Engineer: The target is DNA gyrase subunit A from Micrococcaceae, possibly a single domain of it: MHESELQTKQEMMILEALVQAIDRREEVFDAIGSSENLDEANLRVSQLLGVGENCGRAVLDMQARRFTRDQRQILALHLEELRSKLSRAQ

The starting antibody Fv is: VH: QVQLVQSGAEVKKPGASVKVSCKASGYTFTSYNMNWVRQAPGQGLEWMGNINPGNGNTNYNEKFKNRVTMTRDTSTSTVYMELSSLRSEDTAVYYCARSGFVGFDYWGQGTLVTVSS VL: DIVMTQSPDSLAVSLGERATINCKSSQSLYLLVNDKNYLTWYQQKPGQPPKLLIYWASTRHSGVPDRFSGSGSGTDFTLTISSLQAEDVAVYYCQNLGVDNSTFGGGTKVEIK

Folding the sequences together gives this model.
């Protein structure tokens, strides 16, 4: 696998986690709110979304402004662009 | 106060298996992933994998995935790492390390595993 | 996996002088959406486990002296000790926290000249 394809897959994984987090925002903020600290929140959010710690970290670092409908659409379009790029490289 | 206490040094022959334990205290055991990192004499750090102690799910470094097994016992707040089919190049200090938000924030004291004929 | 390459392998520096350690990743550790570099530095003294030193490439962990600083972005990162002290003799490791299985750099041994 070329390094550019690996980087694309990794970006896709993160973007997928961010879009899922926005779509499940009530569950995500419940998990955060019941956590003692960021360390616990990361594991709870990662577990909730079925993602790794790096993706959970990205979700917890996400600015609240990303939860608007237009900001979600920007992330989703970027994700589709990466999926198309990876499909052509195969 | 967070503590990670590992089992004692082991001497093994090639082809055998070793199981190292790491007992956690001072925090909610099931709320943090536990990693295993090894360090051969005079060498750098090598991540072997981790375990989610809440559900038992593991993620292994591909180099080790056919020889390593990580488990946990929530009743004793202990994680285990078992490495099978030992070779002389598996001689190393094995560390458990807790995942924090920004890195591995607490480490065990290390367990020396020596593999020799 | 992301390959982390440190240089130099070892470094001898006079007390009070500057030590500079480099870390290069095979892929970018910068996440644009969050404006963060997911790169962490550790210090390991002889006979001890590693200790967390710097995270997000440039943020000092609690209790870390001001003489330690991190810089860089994307694929190229630097750890600087502005005035080397005797207690800074150690091996320093960078770690990828950006994606997938964690990987460490090969380490840089810092000694007093």
């Amino acid at each position: 696998m070329h390094e550019s394809e690996l980087q694309t897959k990794q970006e896709m994984m993160i973007l997928e986690a961010l879009v899922q987090a926005i779509d499940r925002r009530e569950e995500v903020f419940d998990a955060i709110g019941s956590s003692e600290n960021l360390d616990e929140a990361n594991l709870r959010v990662s577990q909730l979304l079925g993602v790794g710690e790096n993706c959970g970290r990205a979700v917890l670092d996400m600015q609240a402004r990303r939860f608007t409908r237009d900001q979600r659409q920007i992330l989703a379009l970027h994700l589709e662009e990466l999926r198309s790029k990876l499909s052509r490289a195969q | 106060q967070v503590q990670l206490v590992q089992s004692g040094a082991e001497v093994k022959k090639p082809g055998a298996s070793v199981k190292v334990s790491c007992k956690a205290s001072g925090y909610t055991f099931t709320s943090y992933n536990m990693n295993w990192v090894r360090q051969a004499p005079g060498q750098g750090l090598e991540w072997m994998g981790n375990i989610n102690p809440g559900n038992g799910n593991t993620n292994y470094n591909e180099k080790f995935k056919n020889r390593v097994t990580m488990t946990r016992d929530t009743s004793t707040s202990t994680v285990y790492m078992e490495l099978s089919s030992l070779r002389s190049e598996d001689t190393a200090v094995y560390y458990c390390a807790r995942s924090g938000f920004v890195g591995f924030d607490y480490w065990g004291q290390g367990t020396l595993v020596t593999v020799s004929s | 996996d992301i390959v982390m390459t440190q240089s130099p392998d070892s470094l001898a520096v006079s007390l009070g002088e500057r030590a500079t350690i480099n870390c290069k990743s095979s892929q970018s550790l910068y996440l644009l959406v969050n404006d963060k570099n997911y790169l962490t530095w550790y210090q390991q003294k002889p006979g001890q486990p590693p200790k967390l030193l710097i995270y997000w490439a440039s943020t000092r962990h609690s209790g870390v002296p001001d003489r330690f600083s991190g810089s860089g972005s994307g694929t190229d990162f630097t750890l600087t000790i502005s005035s080397l002290q005797a207690e800074d003799v150690a091996v320093y490791y960078c770690q990828n926290l950006g994606v997938d299985n964690s990987t460490f750099g090969g380490g840089t041994k810092v000694e007093i000249k």

Analyst: All structures and outcomes here are model predictions, and none has been tested by experiment.

Engineer: With each chain numbered sequentially, H: and L: marking the heavy and light chains and target residues unprefixed, what does H:Arg98Val in CDR-H3 do?

Analyst: It is predicted to weaken binding greatly. H:Arg98 forms a salt bridge with the target's Asp39, and with valine no reliable binding arrangement emerges. A short, neutral side chain cannot replace that charge pairing, which probably explains the loss.

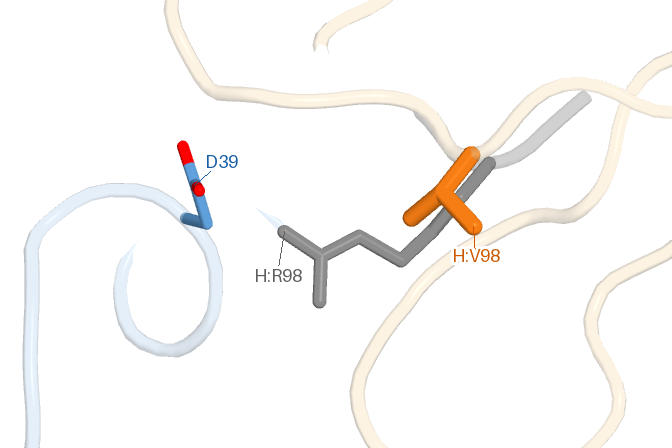
H:Arg98Val beside Asp39, with the old side chain in gray, the new one in orange and the target in blue. Only one of the repeated predictions is pictured each time, with dashes for its possible hydrogen bonds; the description keeps to bonds found in a majority of the models.

Engineer: What about its neighbor, with H:Ser99Val?

Analyst: That candidate scores far below the baseline, which is still the starting design. The serine hydrogen-bonds to Glu53 on a target helix, whereas the valine variant cannot be placed with confidence. Valine has no hydroxyl and may leave the carboxylate facing a nonpolar group.

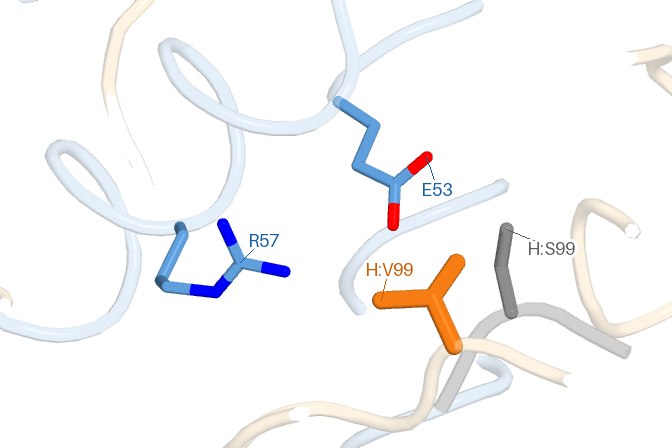
H:Ser99Val with the target's Glu53 and Arg57.

Engineer: And H:Ser99Thr at the same position?

Analyst: It also comes out far behind in the prediction, with no dependable pose. Threonine could in principle keep the hydrogen bond to Glu53, so a hydroxyl alone seems insufficient. Like valine, it branches close to the backbone, and there may be no room for that.

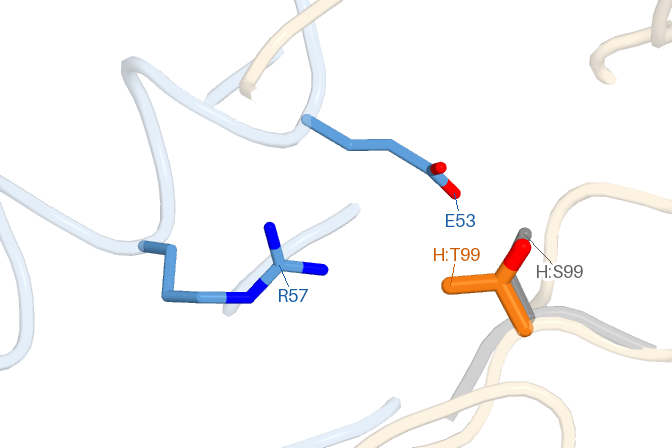
H:Ser99Thr laid onto the earlier design's pose, near Glu53 and Arg57.

Engineer: How does L:Asp100Val in CDR-L3 fare?

Analyst: It is predicted to bind worse. Either side chain only grazes Met13 and Asn54. Elsewhere, L:Val99 gains contact with Ile14, while H:Ser31 loses its hydrogen bond to Glu40. The cost may be indirect, since the contacts at the mutated position do not explain it.

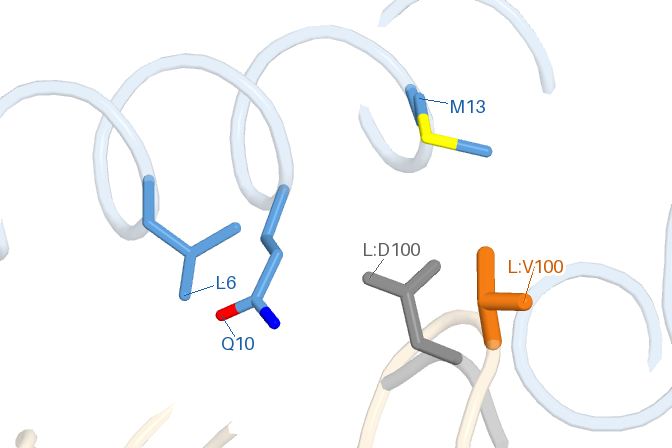
L:Asp100Val with the target's Leu6, Gln10 and Met13.

Engineer: What happens with H:Ser31Ile in CDR-H1?

Analyst: It scores about level with the baseline and is not kept. Serine both touches Glu40 and hydrogen-bonds to it, while isoleucine retains only the packing. The hydrogen bonds from H:Asn52 to Gln47 and from L:Gln27 to the Gln7 backbone also disappear, so these polar contacts look individually modest or replaceable.

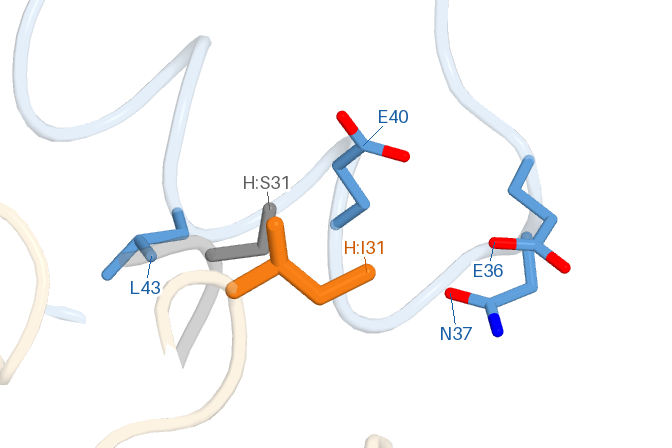
H:Ser31Ile among the target's Glu36, Asn37, Glu40 and Leu43.

Engineer: Back in CDR-H3, what does H:Ser99Arg do?

Analyst: It is predicted to destabilize the complex severely. Arginine might seem a natural partner for Glu53, but the serine's hydrogen bond gives way to an uncertain pose. Valine, threonine and arginine differ in chemistry and are all larger than serine, which suggests a size limit here.

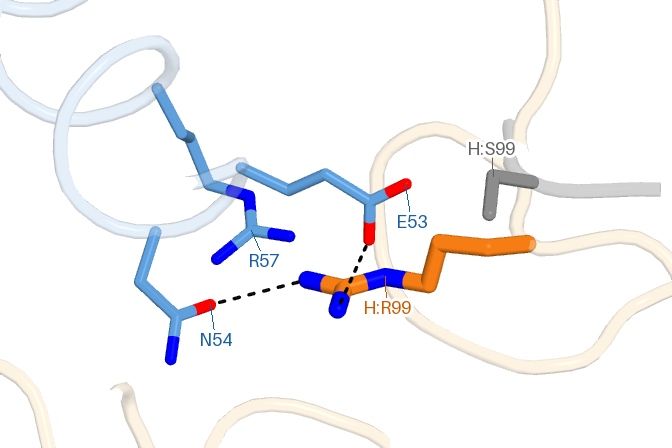
H:Ser99Arg with the target's Glu53, Asn54 and Arg57.

Engineer: How about H:Tyr32Trp in CDR-H1?

Analyst: This candidate is predicted to bind far worse. Tyrosine hydrogen-bonds to Asn37 in a target loop and rests against Asp39. Tryptophan yields no trustworthy placement, perhaps because its ring is bulkier and lacks the hydroxyl.

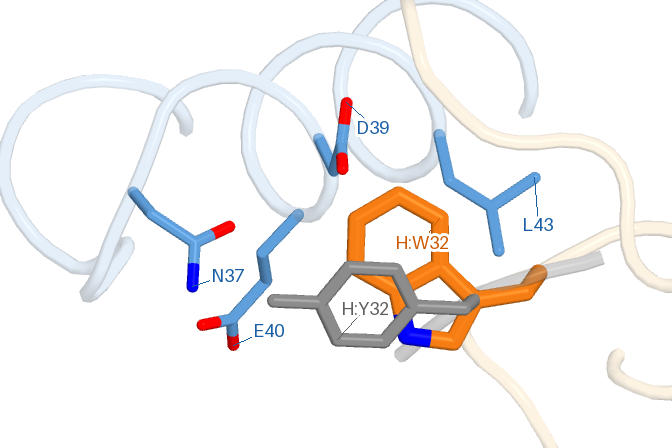
H:Tyr32Trp near the target's Asn37, Asp39, Glu40 and Leu43.

Engineer: What is the result for L:Tyr38Asp in CDR-L1?

Analyst: It scores far below the baseline. The tyrosine lies against Arg57 and hydrogen-bonds to Asp61, and the variant has no well-defined binding mode. Aspartate removes the ring and would bring a negative charge near Asp61, and either could be responsible.

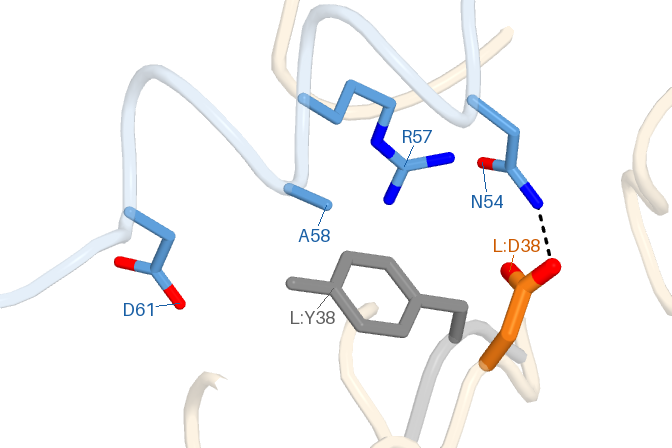
L:Tyr38Asp with the target's Asn54, Arg57, Ala58 and Asp61.

Engineer: And L:Leu31Phe in the same loop?

Analyst: The mutation is predicted to weaken binding. Both residues contact Ile14, but the surroundings change. L:Asn34 gains packing against Ala58, while packing is lost between H:Phe101 and Asp61, L:Gln27 and Gln7, and L:Val33 and Arg66. The larger ring may nudge the interface out of its fit.

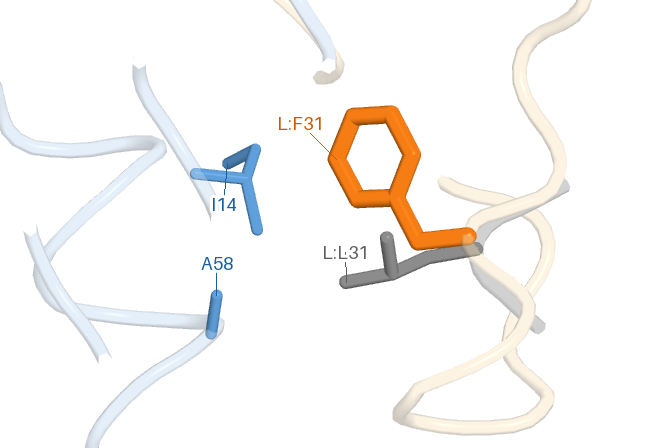
L:Leu31Phe beside the target's Ile14 and Ala58.

Engineer: What does L:Lys36Tyr, also in CDR-L1, do?

Analyst: It comes out far behind in the prediction. Lysine sits against Asp61, whereas the tyrosine variant cannot be positioned reliably. A flexible, positive side chain plausibly suits that acidic residue better than a rigid, neutral ring.

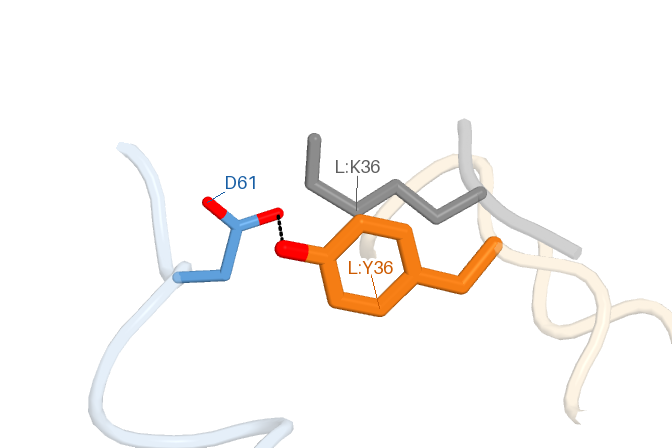
L:Lys36Tyr beside the target's Asp61.

Engineer: How does H:Phe101Lys in CDR-H3 compare?

Analyst: It is predicted to destabilize the complex greatly. The phenylalanine nestles among Leu38, Asp39, Asn42, Arg57, Leu60 and Asp61, with backbone hydrogen bonds to Asp39 and Arg57. Lysine gives no convincing pose. Despite the nearby acids, this site probably favors a broad hydrophobic ring over a charge that is costly to bury.

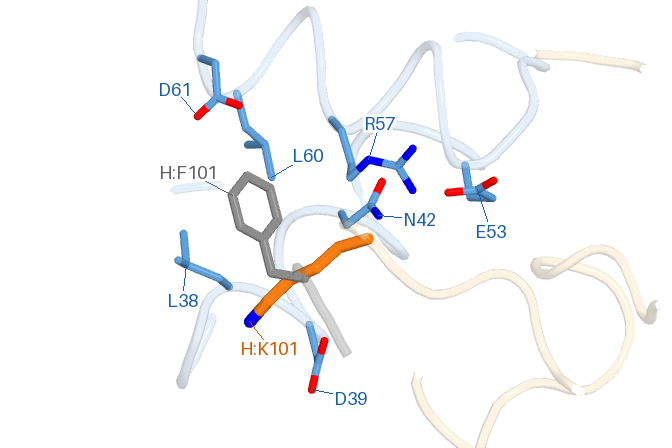
H:Phe101Lys among the target's Leu38, Asp39, Asn42, Glu53, Arg57, Leu60 and Asp61.

Engineer: What about L:Val99Thr in CDR-L3?

Analyst: It is predicted to bind better and becomes the baseline. Threonine leans on Gln10 as valine does, and L:Leu97 gains contact with Arg57. Exchanging a methyl for a hydroxyl preserves the shape and may suit the polar glutamine, although no new hydrogen bond appears.

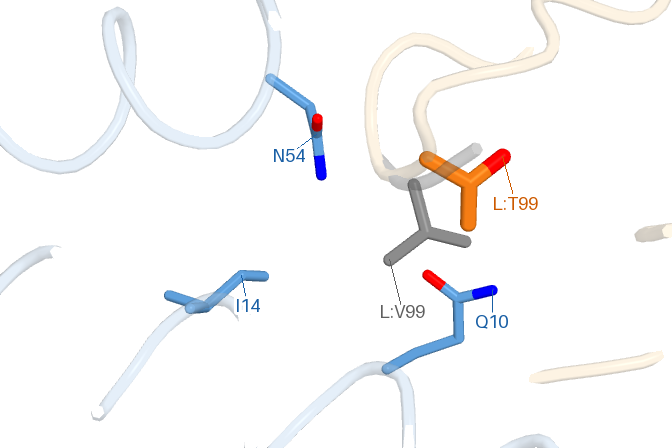
L:Val99Thr with the target's Gln10, Ile14 and Asn54.

Engineer: On that baseline, what does the adjacent L:Gly98Ala do?

Analyst: Predicted binding is essentially unchanged, so glycine stays. The backbone hydrogen bond to Asn54 persists, and H:Asn52 picks up contact with Leu43. The position seems to tolerate a methyl without profiting from it.

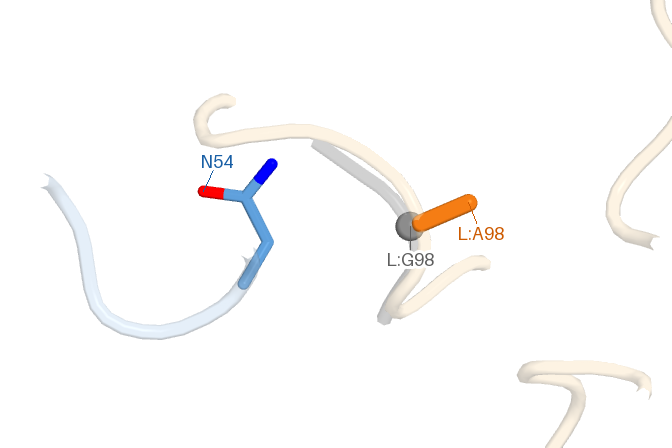
L:Gly98Ala beside the target's Asn54.

Engineer: And L:Gly98Tyr?

Analyst: It is predicted to strengthen binding greatly, making L:Gly98Tyr/L:Val99Thr the baseline. Tyrosine keeps the backbone bond to Asn54 and now reaches Ile14. The contact between H:Asn52 and Leu43 appears too, but alanine produces that without benefit. The likelier cause is therefore the ring covering hydrophobic surface on the target helix.

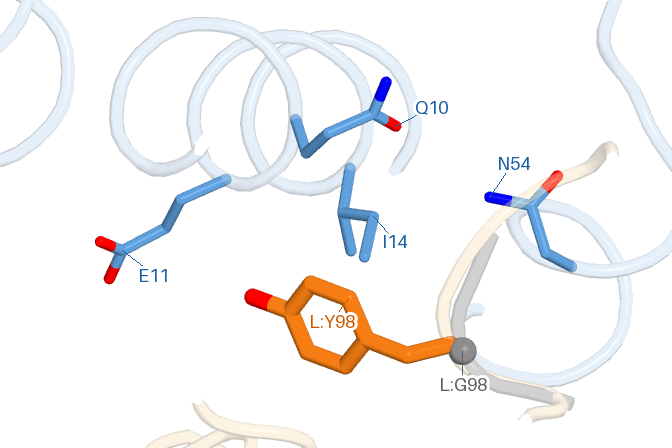
L:Gly98Tyr with the target's Gln10, Glu11, Ile14 and Asn54.

Engineer: How does H:Asn52Thr in CDR-H2 fare?

Analyst: It comes out roughly even in the prediction and is not carried forward. Asparagine contacts Leu43 and hydrogen-bonds to Gln47, while threonine merely brushes both. L:Tyr98 gains contact with Gln10, so either that compensates or the asparagine contributes little.

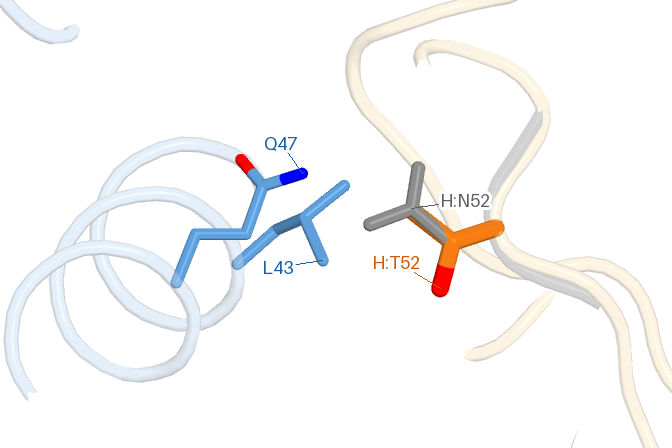
H:Asn52Thr near the target's Leu43 and Gln47.

Engineer: What happens with L:Leu32Ser in CDR-L1?

Analyst: It scores about the same, and the baseline stands. Leucine has no consistent target contact, and serine only skims Arg66. That fits a position with little role in the interface.

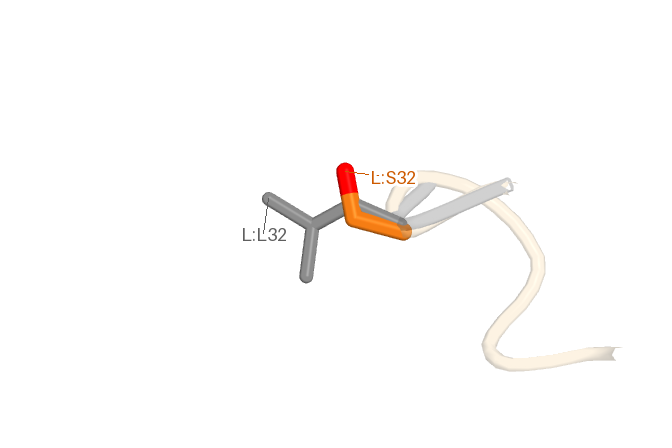
L:Leu32Ser, with no target residue close enough to be drawn.

Engineer: What about H:Asp105Ser in CDR-H3?

Analyst: It is predicted to stabilize the complex and joins the baseline. The aspartate sits near the target's Asp39, while serine makes no lasting contact, so relief of charge repulsion is a likely explanation. H:Gly100 also gains a backbone hydrogen bond to Arg57, and L:Trp56 meets Asp61. The gain comes despite H:Asn52 losing its packing against Leu43, and H:Phe101 its packing against Asp39 and Asn42.

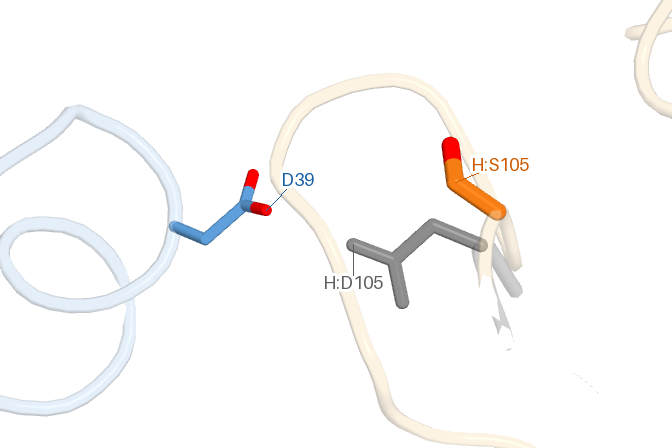
H:Asp105Ser near the target's Asp39.

Engineer: How does L:Thr99Pro in CDR-L3 compare?

Analyst: It scores far below the baseline, so threonine stays. Proline trades packing against Gln10 for a backbone hydrogen bond to it and contacts with Ile14, Asn54 and Cys55. H:Phe101 regains Asn42, L:Gln27 hydrogen-bonds to Gln10, and L:Leu97 makes a backbone bond to Asn54. However, H:Phe101 loses Asp61, and L:Gln27 loses both Leu6 and its bond to the Gln7 backbone. These contacts do not explain so large a drop, though proline's rigid backbone may strain the loop.

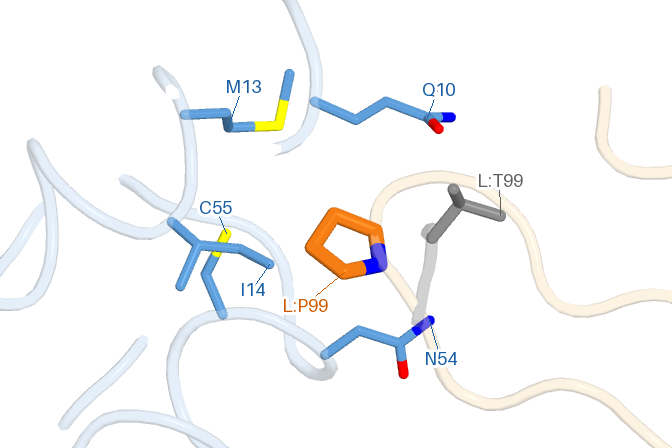
L:Thr99Pro among the target's Gln10, Met13, Ile14, Asn54 and Cys55.

Engineer: Which design is best overall?

Analyst: The one carrying H:Asp105Ser/L:Gly98Tyr/L:Val99Thr. It is predicted to bind far better than the start, and its interface is modelled with confidence. Its sequence is: VH: QVQLVQSGAEVKKPGASVKVSCKASGYTFTSYNMNWVRQAPGQGLEWMGNINPGNGNTNYNEKFKNRVTMTRDTSTSTVYMELSSLRSEDTAVYYCARSGFVGFSYWGQGTLVTVSS VL: DIVMTQSPDSLAVSLGERATINCKSSQSLYLLVNDKNYLTWYQQKPGQPPKLLIYWASTRHSGVPDRFSGSGSGTDFTLTISSLQAEDVAVYYCQNLYTDNSTFGGGTKVEIK

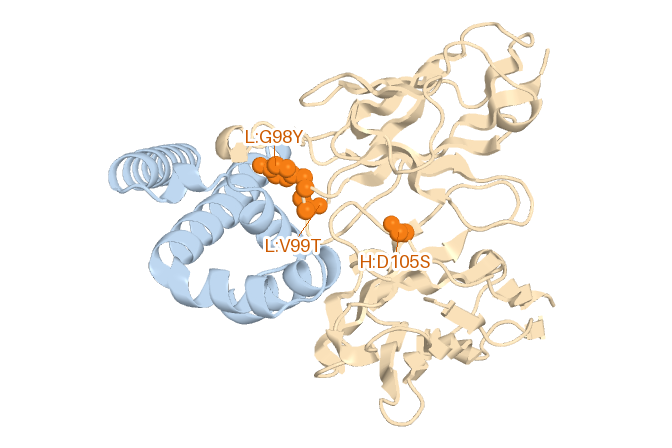
The whole final complex, with the target in pale blue, the binder in pale orange and the side chains that differ from the start as orange spheres.

Engineer: What does this target want from a binder?

Analyst: The predictions favor a binder that complements the acidic residues Asp39, Glu53 and Asp61. That means positive side chains at H:Arg98 and L:Lys36, which form salt bridges with Asp39 and Asp61 respectively in the final design, a small hydrogen-bonding residue at H:Ser99 for Glu53, and a neutral one such as H:Ser105 in place of an acid near Asp39.

They also favor aromatic rings at particular sites: H:Phe101 among Leu38, Arg57 and Leu60, H:Tyr32 at Asn37, L:Tyr38 at Arg57 and Asp61, and L:Tyr98 over Ile14, with the small, polar L:Thr99 beside Gln10. H:Ser31, H:Asn52 and L:Leu32 look more permissive, though each has only one substitution behind it.

The predictions argue against enlarging H:Ser99, H:Tyr32 or L:Leu31, replacing the H:Phe101 or L:Tyr38 ring with a charge, and giving up either of those positive side chains. They also disfavor proline in place of L:Thr99, despite its extra contacts, and valine in place of L:Asp100, so removing an acid is no general recipe even against this acidic surface.